# Minibinder mutations against a Paenibacillus GT-D fold-like protein

The target is a GT-D fold-like domain-containing protein from Paenibacillus, possibly a single domain of it.

Target sequence: MSTTVGRKRPLLILTTASIRTPRKRKRRTLGKRLRTKNGRAGSLRRKGTRRGLRKKGALRSRLSKQSRLPKTPKLRKNDPVIHQFIPTIPNLEDEKRLSFEDGYRHGRYEGGELILANLLPENTYLPDISVEDVITAGFEQFRHQLQSFIEPEAVCAELHQALEERRPMSLVRLGDGEMFALAHDKVVSTELVRRHGDFLAYAGLEIPDHNCREQLAEAVRKASFVGVPTFRSPNFHGLLLPVLRAHGIHMADMRMTVSTVNYAIALQGHLYGLLKRRRVLTVGNAAVGLASVLRKRGITVTGTIAPVRGTTDIPHILDEVSRYEFDIALVAAGIPAVILAQQIAERYNKVAIDFGHLANKIADGVIAI

Starting minibinder: MEAKLRRLAYDILEFDERLLSRPGPNTPEARHVLARLEENFERLQAAVERGGTPEDRKFAEGVREILEDVRREVFR

Predicted structure:
């Protein structure tokens, strides 16, 4: 495993061996950067990237250069000079950029000044007091209610203990896709989700699917740990509380950790120790590649289950799991992984981890085990 | 300093994972998020240069590498 001594506090990229041990897939397009301090050298393809080419020959390159927040986005029609000329009809990329910029500006207003304005009594104002001042004062009122995310080291310790005691344990992780899946036709319409979450089919879920929505909610209720993003995002954090409330889920009943707990365990050099004396089952589209790397490291992999095309495969995959003897399942299956990990743990009395794209990074040699 | 660098690394990795779950990652929203991450890194890098430990500098270099790769993913 990594020979680099970690700090007392976990660091995601501490171990030189896990960062600097390239696998035989050196032609990989994505993960080689972890090894090179010269990420600019690893960006040699940037000349051939979309930006360079678009800048030279495509109107889309011109749009990308125009994406910087212009000072007067949509006010050009009030410009006297514009009234003297037939305006250039903006293409679709210009309209998207301007719409994004208007939405961004309005969202900033609605998220702060408007909230305060709605609190103010008629015909009043707060002299020399900003929205930030109000939020700061309000935060101090709630400071005593702060709770910490469960640290990756504590999650890893619990995984070890569950394996030693042969207790079921599930670690699931929520992101934007899972939020949209939980929200559709319950917090937001399917139509809204399709406009903002057109990637769900790629992540393995075709909506509407109310049975899957309810299965996801049940998996969240029953999971031993739920990883959530700490990076603030409107597609996750703006939906989280409404979604949990709509499903009757209370944060006080959840054991919340960070959604990057899988990466933290691996990059801190804990993954090998967790797996080395266990029978591992790998599940997902990267399961075969992951299994190959684990076996080369001397880890027993008793089965692989692939592919997982989407949520419609869940019943079949769960049945197939019964064919294998294992202690821990590593599930890299997109949105289905939430249900699969929780159900594998519950049905078969095993440990199961929503392993995410960490499987791909290990299989491709980007992150060493 | 280390806690802030670790937080930024988590943010970058969370964003990176979302890119891999999407076709066509080069969108105005993705470019906005990337720009925010890059701005935060530049502030932390400057603080590391002013008074960071050798461990802080090593960690910041790792964060830079991840951020550069995520940038390549966005503009792929």
């Amino acid at each position: 495993m990594s020979t680099t001594v970690g700090r007392k506090r976990p660091l995601l990229i501490l171990t030189t061996a896990s960062i600097r041990t390239p696998r035989k897939r050196k032609r990989r397009t994505l993960g080689k950067r972890l090894r090179t301090k010269n990420g600019r050298a690893g960006s040699l393809r940037r000349k051939g990237t979309r930006r360079g080419l678009r800048k030279k020959g495509a109107l889309r390159s011109r749009l990308s250069k125009q994406s910087r927040l212009p000072k007067t986005p949509k006010l050009r029609k009030n410009d006297p000079v514009i009234h003297q000329f037939i305006p250039t009809i903006p293409n679709l990329e210009d309209e998207k950029r301007l719409s994004f910029e208007d939405g961004y500006r309005h969202g900033r207003y609605e998220g702060g000044e408007l909230i305060l304005a709605n609190l103010l009594p008629e015909n009043t104002y707060l002299p020399d007091i900003s929205v930030e001042d109000v939020i700061t004062a309000g935060f101090e009122q709630f400071r005593h209610q702060l709770q910490s995310f469960i640290e990756p080291e504590a999650v890893c310790a619990e995984l070890h203990q569950a394996l030693e005691e042969r207790r079921p344990m599930s670690l699931v992780r929520l992101g934007d896709g899972e939020m949209f899946a939980l929200a559709h036709d319950k917090v937001v319409s399917t139509e809204l989700v399709r406009r903002h979450g057109d990637f769900l089919a790629y992540a393995g879920l075709e909506i509407p699917d109310h049975n899957c929505r309810e299965q996801l909610a049940e998996a969240v209720r029953k999971a031993s740990f739920v990883g959530v993003p700490t990076f603030r995002s409107p597609n996750f954090h703006g939906l989280l509380l409404p979604v949990l409330r709509a499903h009757g889920i209370h944060m006080a009943d959840m054991r919340m950790t960070v959604s990057t707990v899988n990466y933290a365990i691996a990059l801190q050099g804990h993954l090998y120790g967790l797996l080395k004396r266990r029978r591992v089952l790998t599940v997902g589209n990267a399961a075969v590649g992951l299994a190959s790397v684990l076996r080369k490291r001397g880890i027993t992999v008793t089965g692989t289950i692939a592919p997982v095309r989407g949520t419609t495969d869940i019943p079949h995959i769960l049945d197939e799991v019964s064919r294998y003897e294992f202690d821990i399942a590593l599930v890299a299956a997109g949105i289905p992984a939430v249900i699969l990990a929780q159900q594998i743990a519950e049905r078969y009395n095993k440990v199961a981890i929503d392993f995410g794209h960490l499987a791909n990074k290990i299989a491709d040699g980007v992150i060493a085990i | 300093m280390e806690a802030k660098l670790r937080r930024l690394a988590y943010d970058i990795l969370e964003f990176d994972e979302r890119l891999l779950s999407r076709p066509g990652p080069n969108t105005p929203e993705a470019r906005h998020v990337l720009a925010r991450l890059e701005e935060n890194f530049e502030r932390l890098q400057a603080a590391v240069e002013r008074g960071g430990t050798p461990e802080d500098r090593k960690f910041a270099e790792g964060v830079r590498e991840i951020l550069e790769d995520v940038r390549r993913e966005v503009f792929r």

All the structures and binding effects here come from computation, and none has been measured.

## The binder's first and second helices

Does mutating leucine 13 to asparagine and glutamate 73 to isoleucine strengthen the binder's hold on the target?

No, predicted binding gets weaker, and the starting design remains the reference, the best design so far. The binder's Leu13, in helix 1, rests against the target's Tyr263, while Glu73, in helix 3, has no stable partner. The mutant cannot be placed reliably on the target, so its contacts are unknown. Polar asparagine may be a poor substitute for leucine beside an aromatic ring, but either mutation could be responsible.

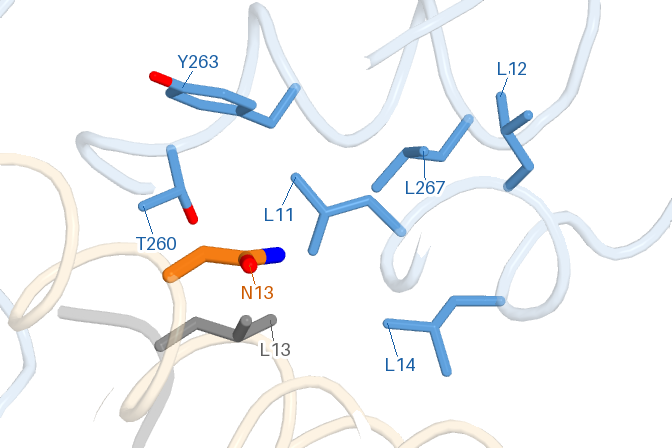
Leucine 13 to asparagine near the target's Thr260, Tyr263 and Leu267, with the old side chain gray, the new one orange and target residues blue. Each close-up shows one of several predicted models, with close polar atoms joined by dashes; the text counts only contacts that most of the models share.

If a mutant with proline 28 to tryptophan and arginine 31 to glycine were built, would it beat the reference?

Probably not; it is predicted to fall short, and is set aside. Both positions are in helix 2, where Pro28 lies against the target's Phe100 and Arg31 makes no lasting contact. Again, no trustworthy binding arrangement emerges. Tryptophan might be too bulky here, or flexible glycine might loosen the helix.

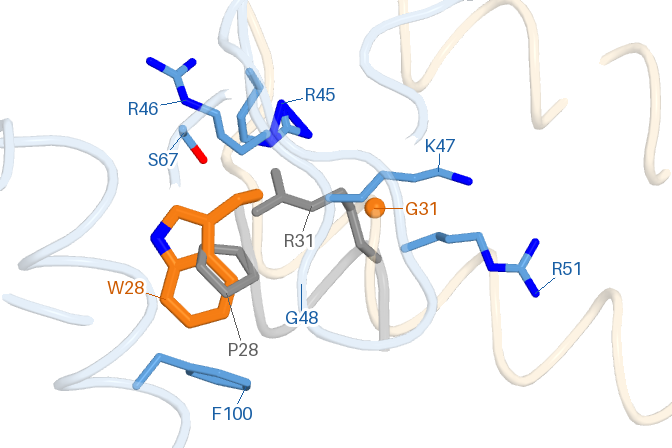
Proline 28 to tryptophan and arginine 31 to glycine, with target residues including Arg45, Arg51 and Phe100.

Is binding tighter or looser after aspartate 16 to glutamine?

Tighter, by prediction, and this mutant becomes the reference. Asp16, in helix 1, forms a salt bridge with the target's Lys361, whereas neutral Gln16 only grazes Lys361 and Tyr263. The binder settles differently, however. Its Glu14 gains a hydrogen bond to the target's Thr230 and contact with Phe231, and its Glu17 hydrogen-bonds to Tyr263, although its Tyr10 slips from the target's Thr260. The better seating of these neighbors seems to outweigh the lost charge pair.

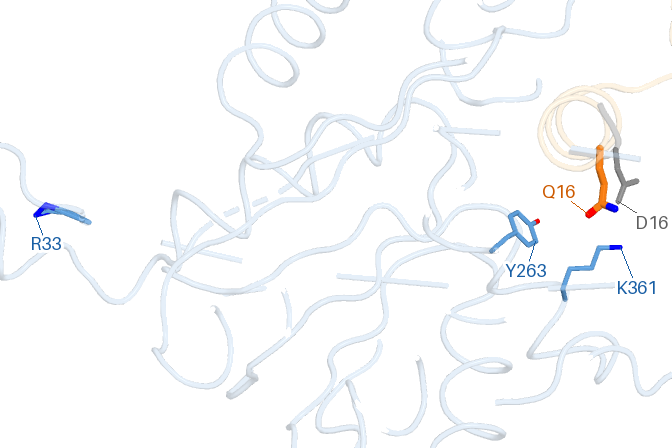
Aspartate 16 to glutamine, with the target's Arg33, Tyr263 and Lys361.

## Helix 3 and the start of helix 1

Does glycine 62 to asparagine make this a weaker binder?

Yes, it is predicted to be weaker, so glycine stays. Gly62, in helix 3, has no regular contact with the target, and Asn62 reaches the target's Leu14. As the binder moves, its Glu2, Arg6 and Tyr10 pick up contacts too. But its Glu14 loses a hydrogen bond to the target's Ser259, Arg18 leaves the target's Phe236, and Arg22 gives up its salt bridge with the target's Asp176. Making room for a side chain may disturb the fit elsewhere.

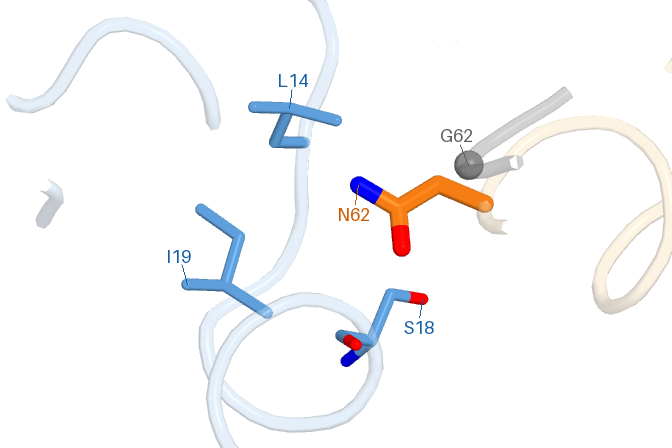
Glycine 62 to asparagine, with the target's Leu14, Ser18 and Ile19.

Could you say whether arginine 6 to leucine, together with tyrosine 10 to lysine, is favorable for binding?

It is unfavorable in the prediction, and neither mutation is kept. In the reference, these helix 1 residues both have partners: Arg6 forms a salt bridge with the target's Glu151, and Tyr10 leans on the target's Val258. Leu6 finds no consistent partner, and Lys10 only brushes Val258 and Thr260. The binder's Phe59 also comes away from the target's Leu14. Losing the charge pair or the ring's broad surface could each explain the decline.

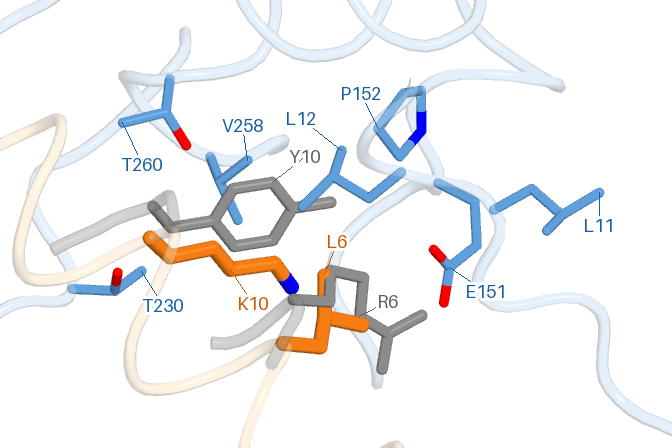
Arginine 6 to leucine and tyrosine 10 to lysine, with target residues including Glu151, Val258 and Thr260.

Does glutamate 65 to leucine strengthen the hold on the target?

No, predicted binding stays roughly where it was, and the reference stands. Glu65, in helix 3, has no fixed partner, while Leu65 makes a hydrophobic contact with the target's Ile19. With the binder repositioned, its Glu2 and Phe59 meet the target's Leu11, and its Asp69 pairs with the target's Lys361. These added contacts bring no clear benefit, for reasons the structure leaves open.

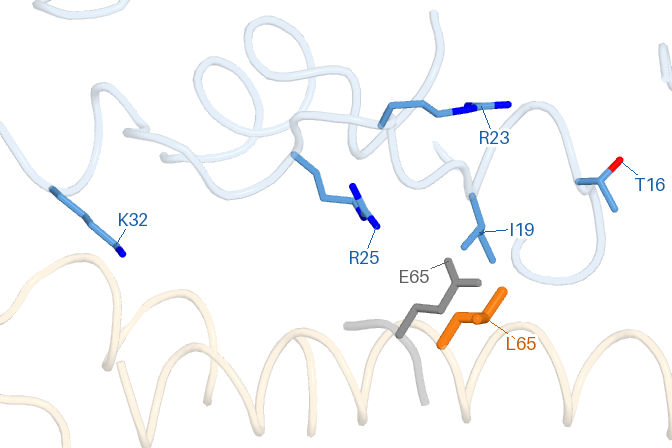
Glutamate 65 to leucine, with target residues including Thr16, Ile19 and Arg23.

## Beside the target's Phe231 and Phe199

Would a mutant with aspartate 11 to valine outdo the reference?

Probably not; it is expected to fall far short, and is dropped. Asp11, in helix 1, sits against the target's Phe231, and Val11 does too. The binder's Arg18 gains a hydrogen bond to the target's Ser233 but leaves Phe236, while its Glu14 loses both its contact with Phe231 and its bond to Ser259. Valine might seem a natural partner for an aromatic ring, but its branching close to the backbone suits helices poorly and may unsettle the nearby Glu14.

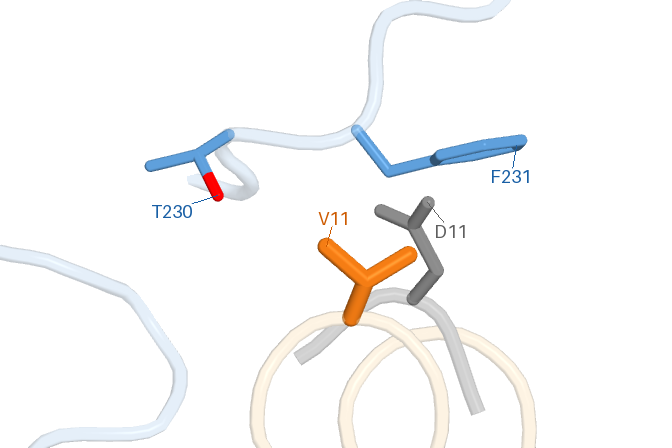
Aspartate 11 to valine, with the target's Thr230 and Phe231.

Tighter or looser binding after arginine 22 to valine?

Much looser, in the prediction, so arginine stays. From the loop after helix 1, Arg22 forms a salt bridge with the target's Asp176 and lies along the target's Phe199. Val22 has no bridge and only slight contact with the ring, and the binder adopts a different placement altogether. Valine probably lacks the reach and the flat, charged tip that suit this site.

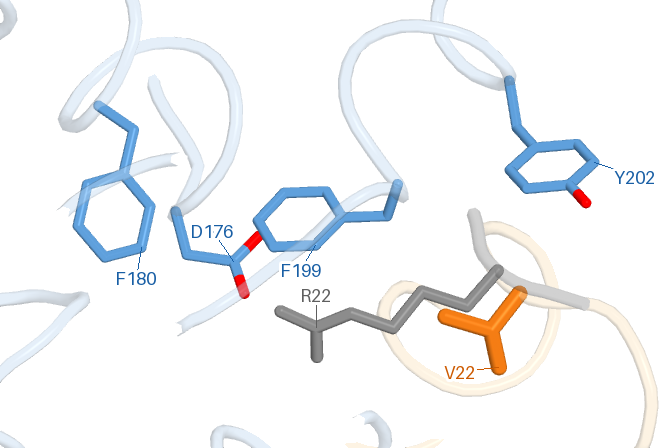
Arginine 22 to valine, with the target's Asp176, Phe180, Phe199 and Tyr202.

## Helix 3 and the area around the target's Lys361

Does aspartate 69 to glutamate weaken the binder?

Yes, predicted binding is far weaker, and the mutant is discarded. Asp69, in helix 3, has no dependable contact in the reference, and the longer Glu69 just skims the target's Lys361. The binder's Gln16 gains a hydrogen bond to that lysine, and its Tyr10 returns to Thr260. However, its Glu14 loses a hydrogen bond to the backbone of the target's Phe231, and its Glu17 loses packing against Tyr263 and a bond to His357. Even a mutation that preserves charge can apparently dislodge the contacts of another helix.

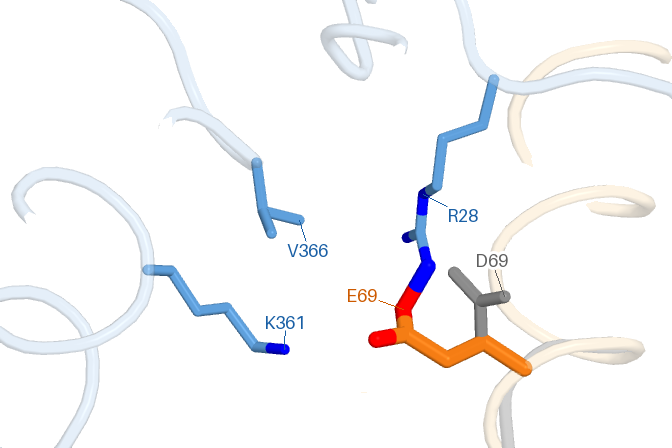
Aspartate 69 to glutamate, with the old binder overlaid on the new placement and the target's Arg28, Lys361 and Val366.

Is arginine 71 to glutamine a favorable change?

It is predicted to be neutral, and the reference is unchanged. Arg71, in helix 3, holds no target residue consistently, and Gln71 makes only glancing contact with the target's Leu34. The binder's Arg7 gains a hydrogen bond to the backbone of the target's Thr230, while its Pro28 leaves the target's Lys96. This position seems peripheral enough to tolerate either polar side chain.

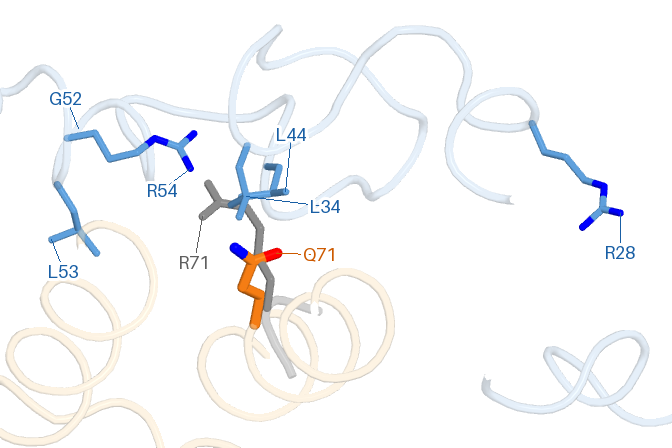
Arginine 71 to glutamine, with target residues including Arg28, Leu34 and Leu44.

Do glutamine 16 to phenylalanine and valine 63 to tyrosine together strengthen binding?

No, predicted binding gets much weaker, and both are rejected. Gln16 lightly contacts the target's Tyr263 and Lys361, and Val63, in helix 3, has no settled target partner. With both aromatic rings in place, the binder's position is too uncertain to interpret. Either ring might crowd the interface or the binder's own helices.

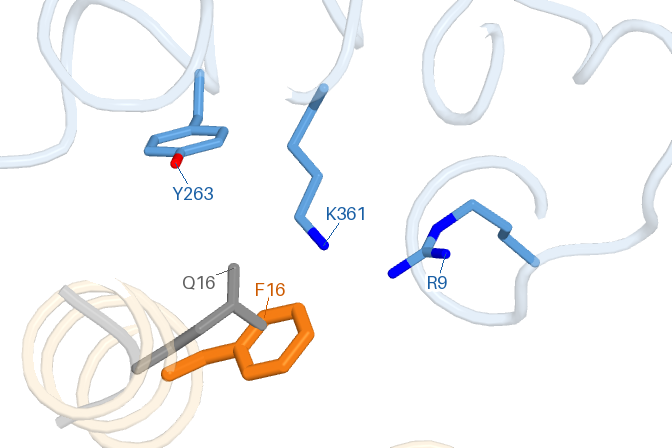
Glutamine 16 to phenylalanine, with the target's Arg9, Tyr263 and Lys361.

## The binder's loop and helix 1

If arginine 22 to glutamine were built, would it beat the reference?

Probably not; it is predicted to fall well short, and Arg22 is retained. Like valine, Gln22 lacks arginine's bridge to the target's Asp176 and hardly reaches Phe199. The binder's Tyr10 gains contacts with the target's Thr260 and Leu267, and its Phe15 with Phe231. Its Glu14, though, loses contact with the target's Pro229 and its hydrogen bonds to Thr230. Polarity alone seems insufficient at position 22, where both replacements are shorter than arginine and uncharged.

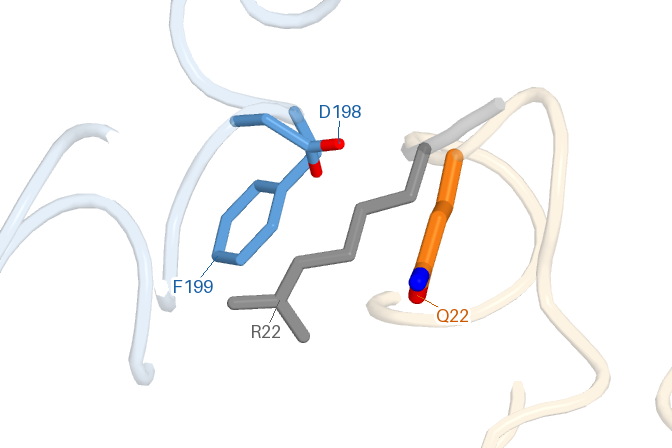
Arginine 22 to glutamine, with the old binder overlaid on the new placement and the target's Asp198 and Phe199.

Does aspartate 11 to arginine leave binding tighter or looser?

Tighter, as modelled, and this mutant is the new reference. Arg11 contacts the target's Phe231, just as aspartate does. The binder's Leu13 now reaches the target's Leu267, Arg18 hydrogen-bonds to Ser233, and Asp69 forms a salt bridge with Lys361. Meanwhile its Glu14 lets go of the target's Ser259, and its Glu17 of His357.

The valine mutant shows the same changes at Ser233 and Ser259, so those alone cannot explain the gain. Arginine favors helices, and its positive tip can interact well with an aromatic ring, which may set it apart from both aspartate and valine.

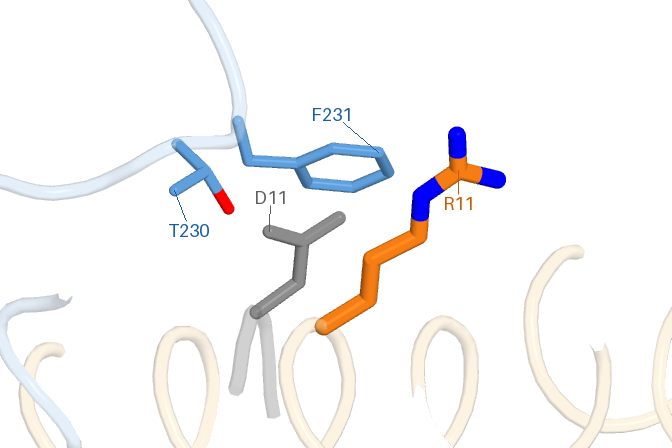
Aspartate 11 to arginine, with the target's Thr230 and Phe231.

Do tyrosine 10 to arginine and arginine 18 to lysine make this a weaker binder?

No, a stronger one by prediction, and both are carried forward. In the current reference, Tyr10 only skirts the target's Pro152, Thr260, Ala264 and Gln268. Arg10 forms a salt bridge with the target's Glu151 and lies against Thr230, Phe231 and Val258. Lys18 keeps Arg18's bridge to the target's Asp176 but lacks its bond to Ser233. The binder's Glu61 and Glu65 also engage the target's Leu12, while its Arg22 releases Asp176.

Arg10 has the more striking new contacts, but the pairing prevents crediting either mutation alone. The result also suggests that Arg22's salt bridge is dispensable in this setting, where its contact with Phe199 persists.

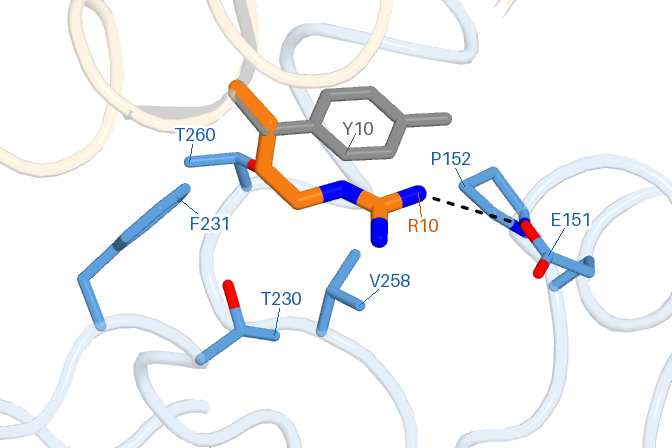
Tyrosine 10 to arginine, with the old binder overlaid on the new placement and target residues including Glu151, Thr230, Phe231 and Val258.

## The whole interface

This last mutant is the best overall, with Arg10, Arg11, Gln16 and Lys18 replacing the starting residues. It is predicted to bind far better than the starting design, and its interface is modelled with confidence.

Final minibinder: MEAKLRRLARRILEFQEKLLSRPGPNTPEARHVLARLEENFERLQAAVERGGTPEDRKFAEGVREILEDVRREVFR

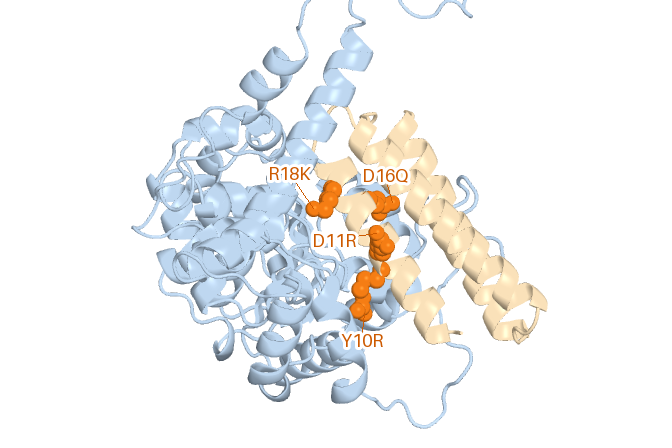
The final complex, with the target pale blue, the binder pale orange and the side chains that differ from the start as orange spheres.

What does this target want from a binder?

The predictions favor an interface carried by helix 1 and the loop after it. Long, positive side chains suit binder positions 10, 11 and 18, which face the target's Glu151, Phe231 and Asp176 respectively. Neutral, polar glutamine is preferred to aspartate at 16, where it finally hydrogen-bonds to the target's Tyr263.

Several original binder residues complete the fit. Hydrophobic Leu13 rests on the target's Thr260, Tyr263 and Leu267. Acidic Glu14 hydrogen-bonds to the target's Thr230 and Phe231 loop, and Glu17 pairs with Arg173 and bonds to Tyr263. The binder's Leu20, Arg22 and Pro23 meet the target's His357, Phe199 and Tyr202 respectively. In helix 3, Phe59 and Ile66 cover the target's Leu14, Glu61 and Glu65 meet its Leu12, and Asp69 and Glu73 pair with its Lys361.

The predictions argue against shorter, neutral residues at binder position 22, valine at 11, asparagine at 62 and glutamate at 69. They also disfavor aromatic rings at 16 and 63 together. A new contact is no guarantee of predicted gain, especially when it comes with a loosening of the binder's Glu14 from the target's Thr230 and Phe231.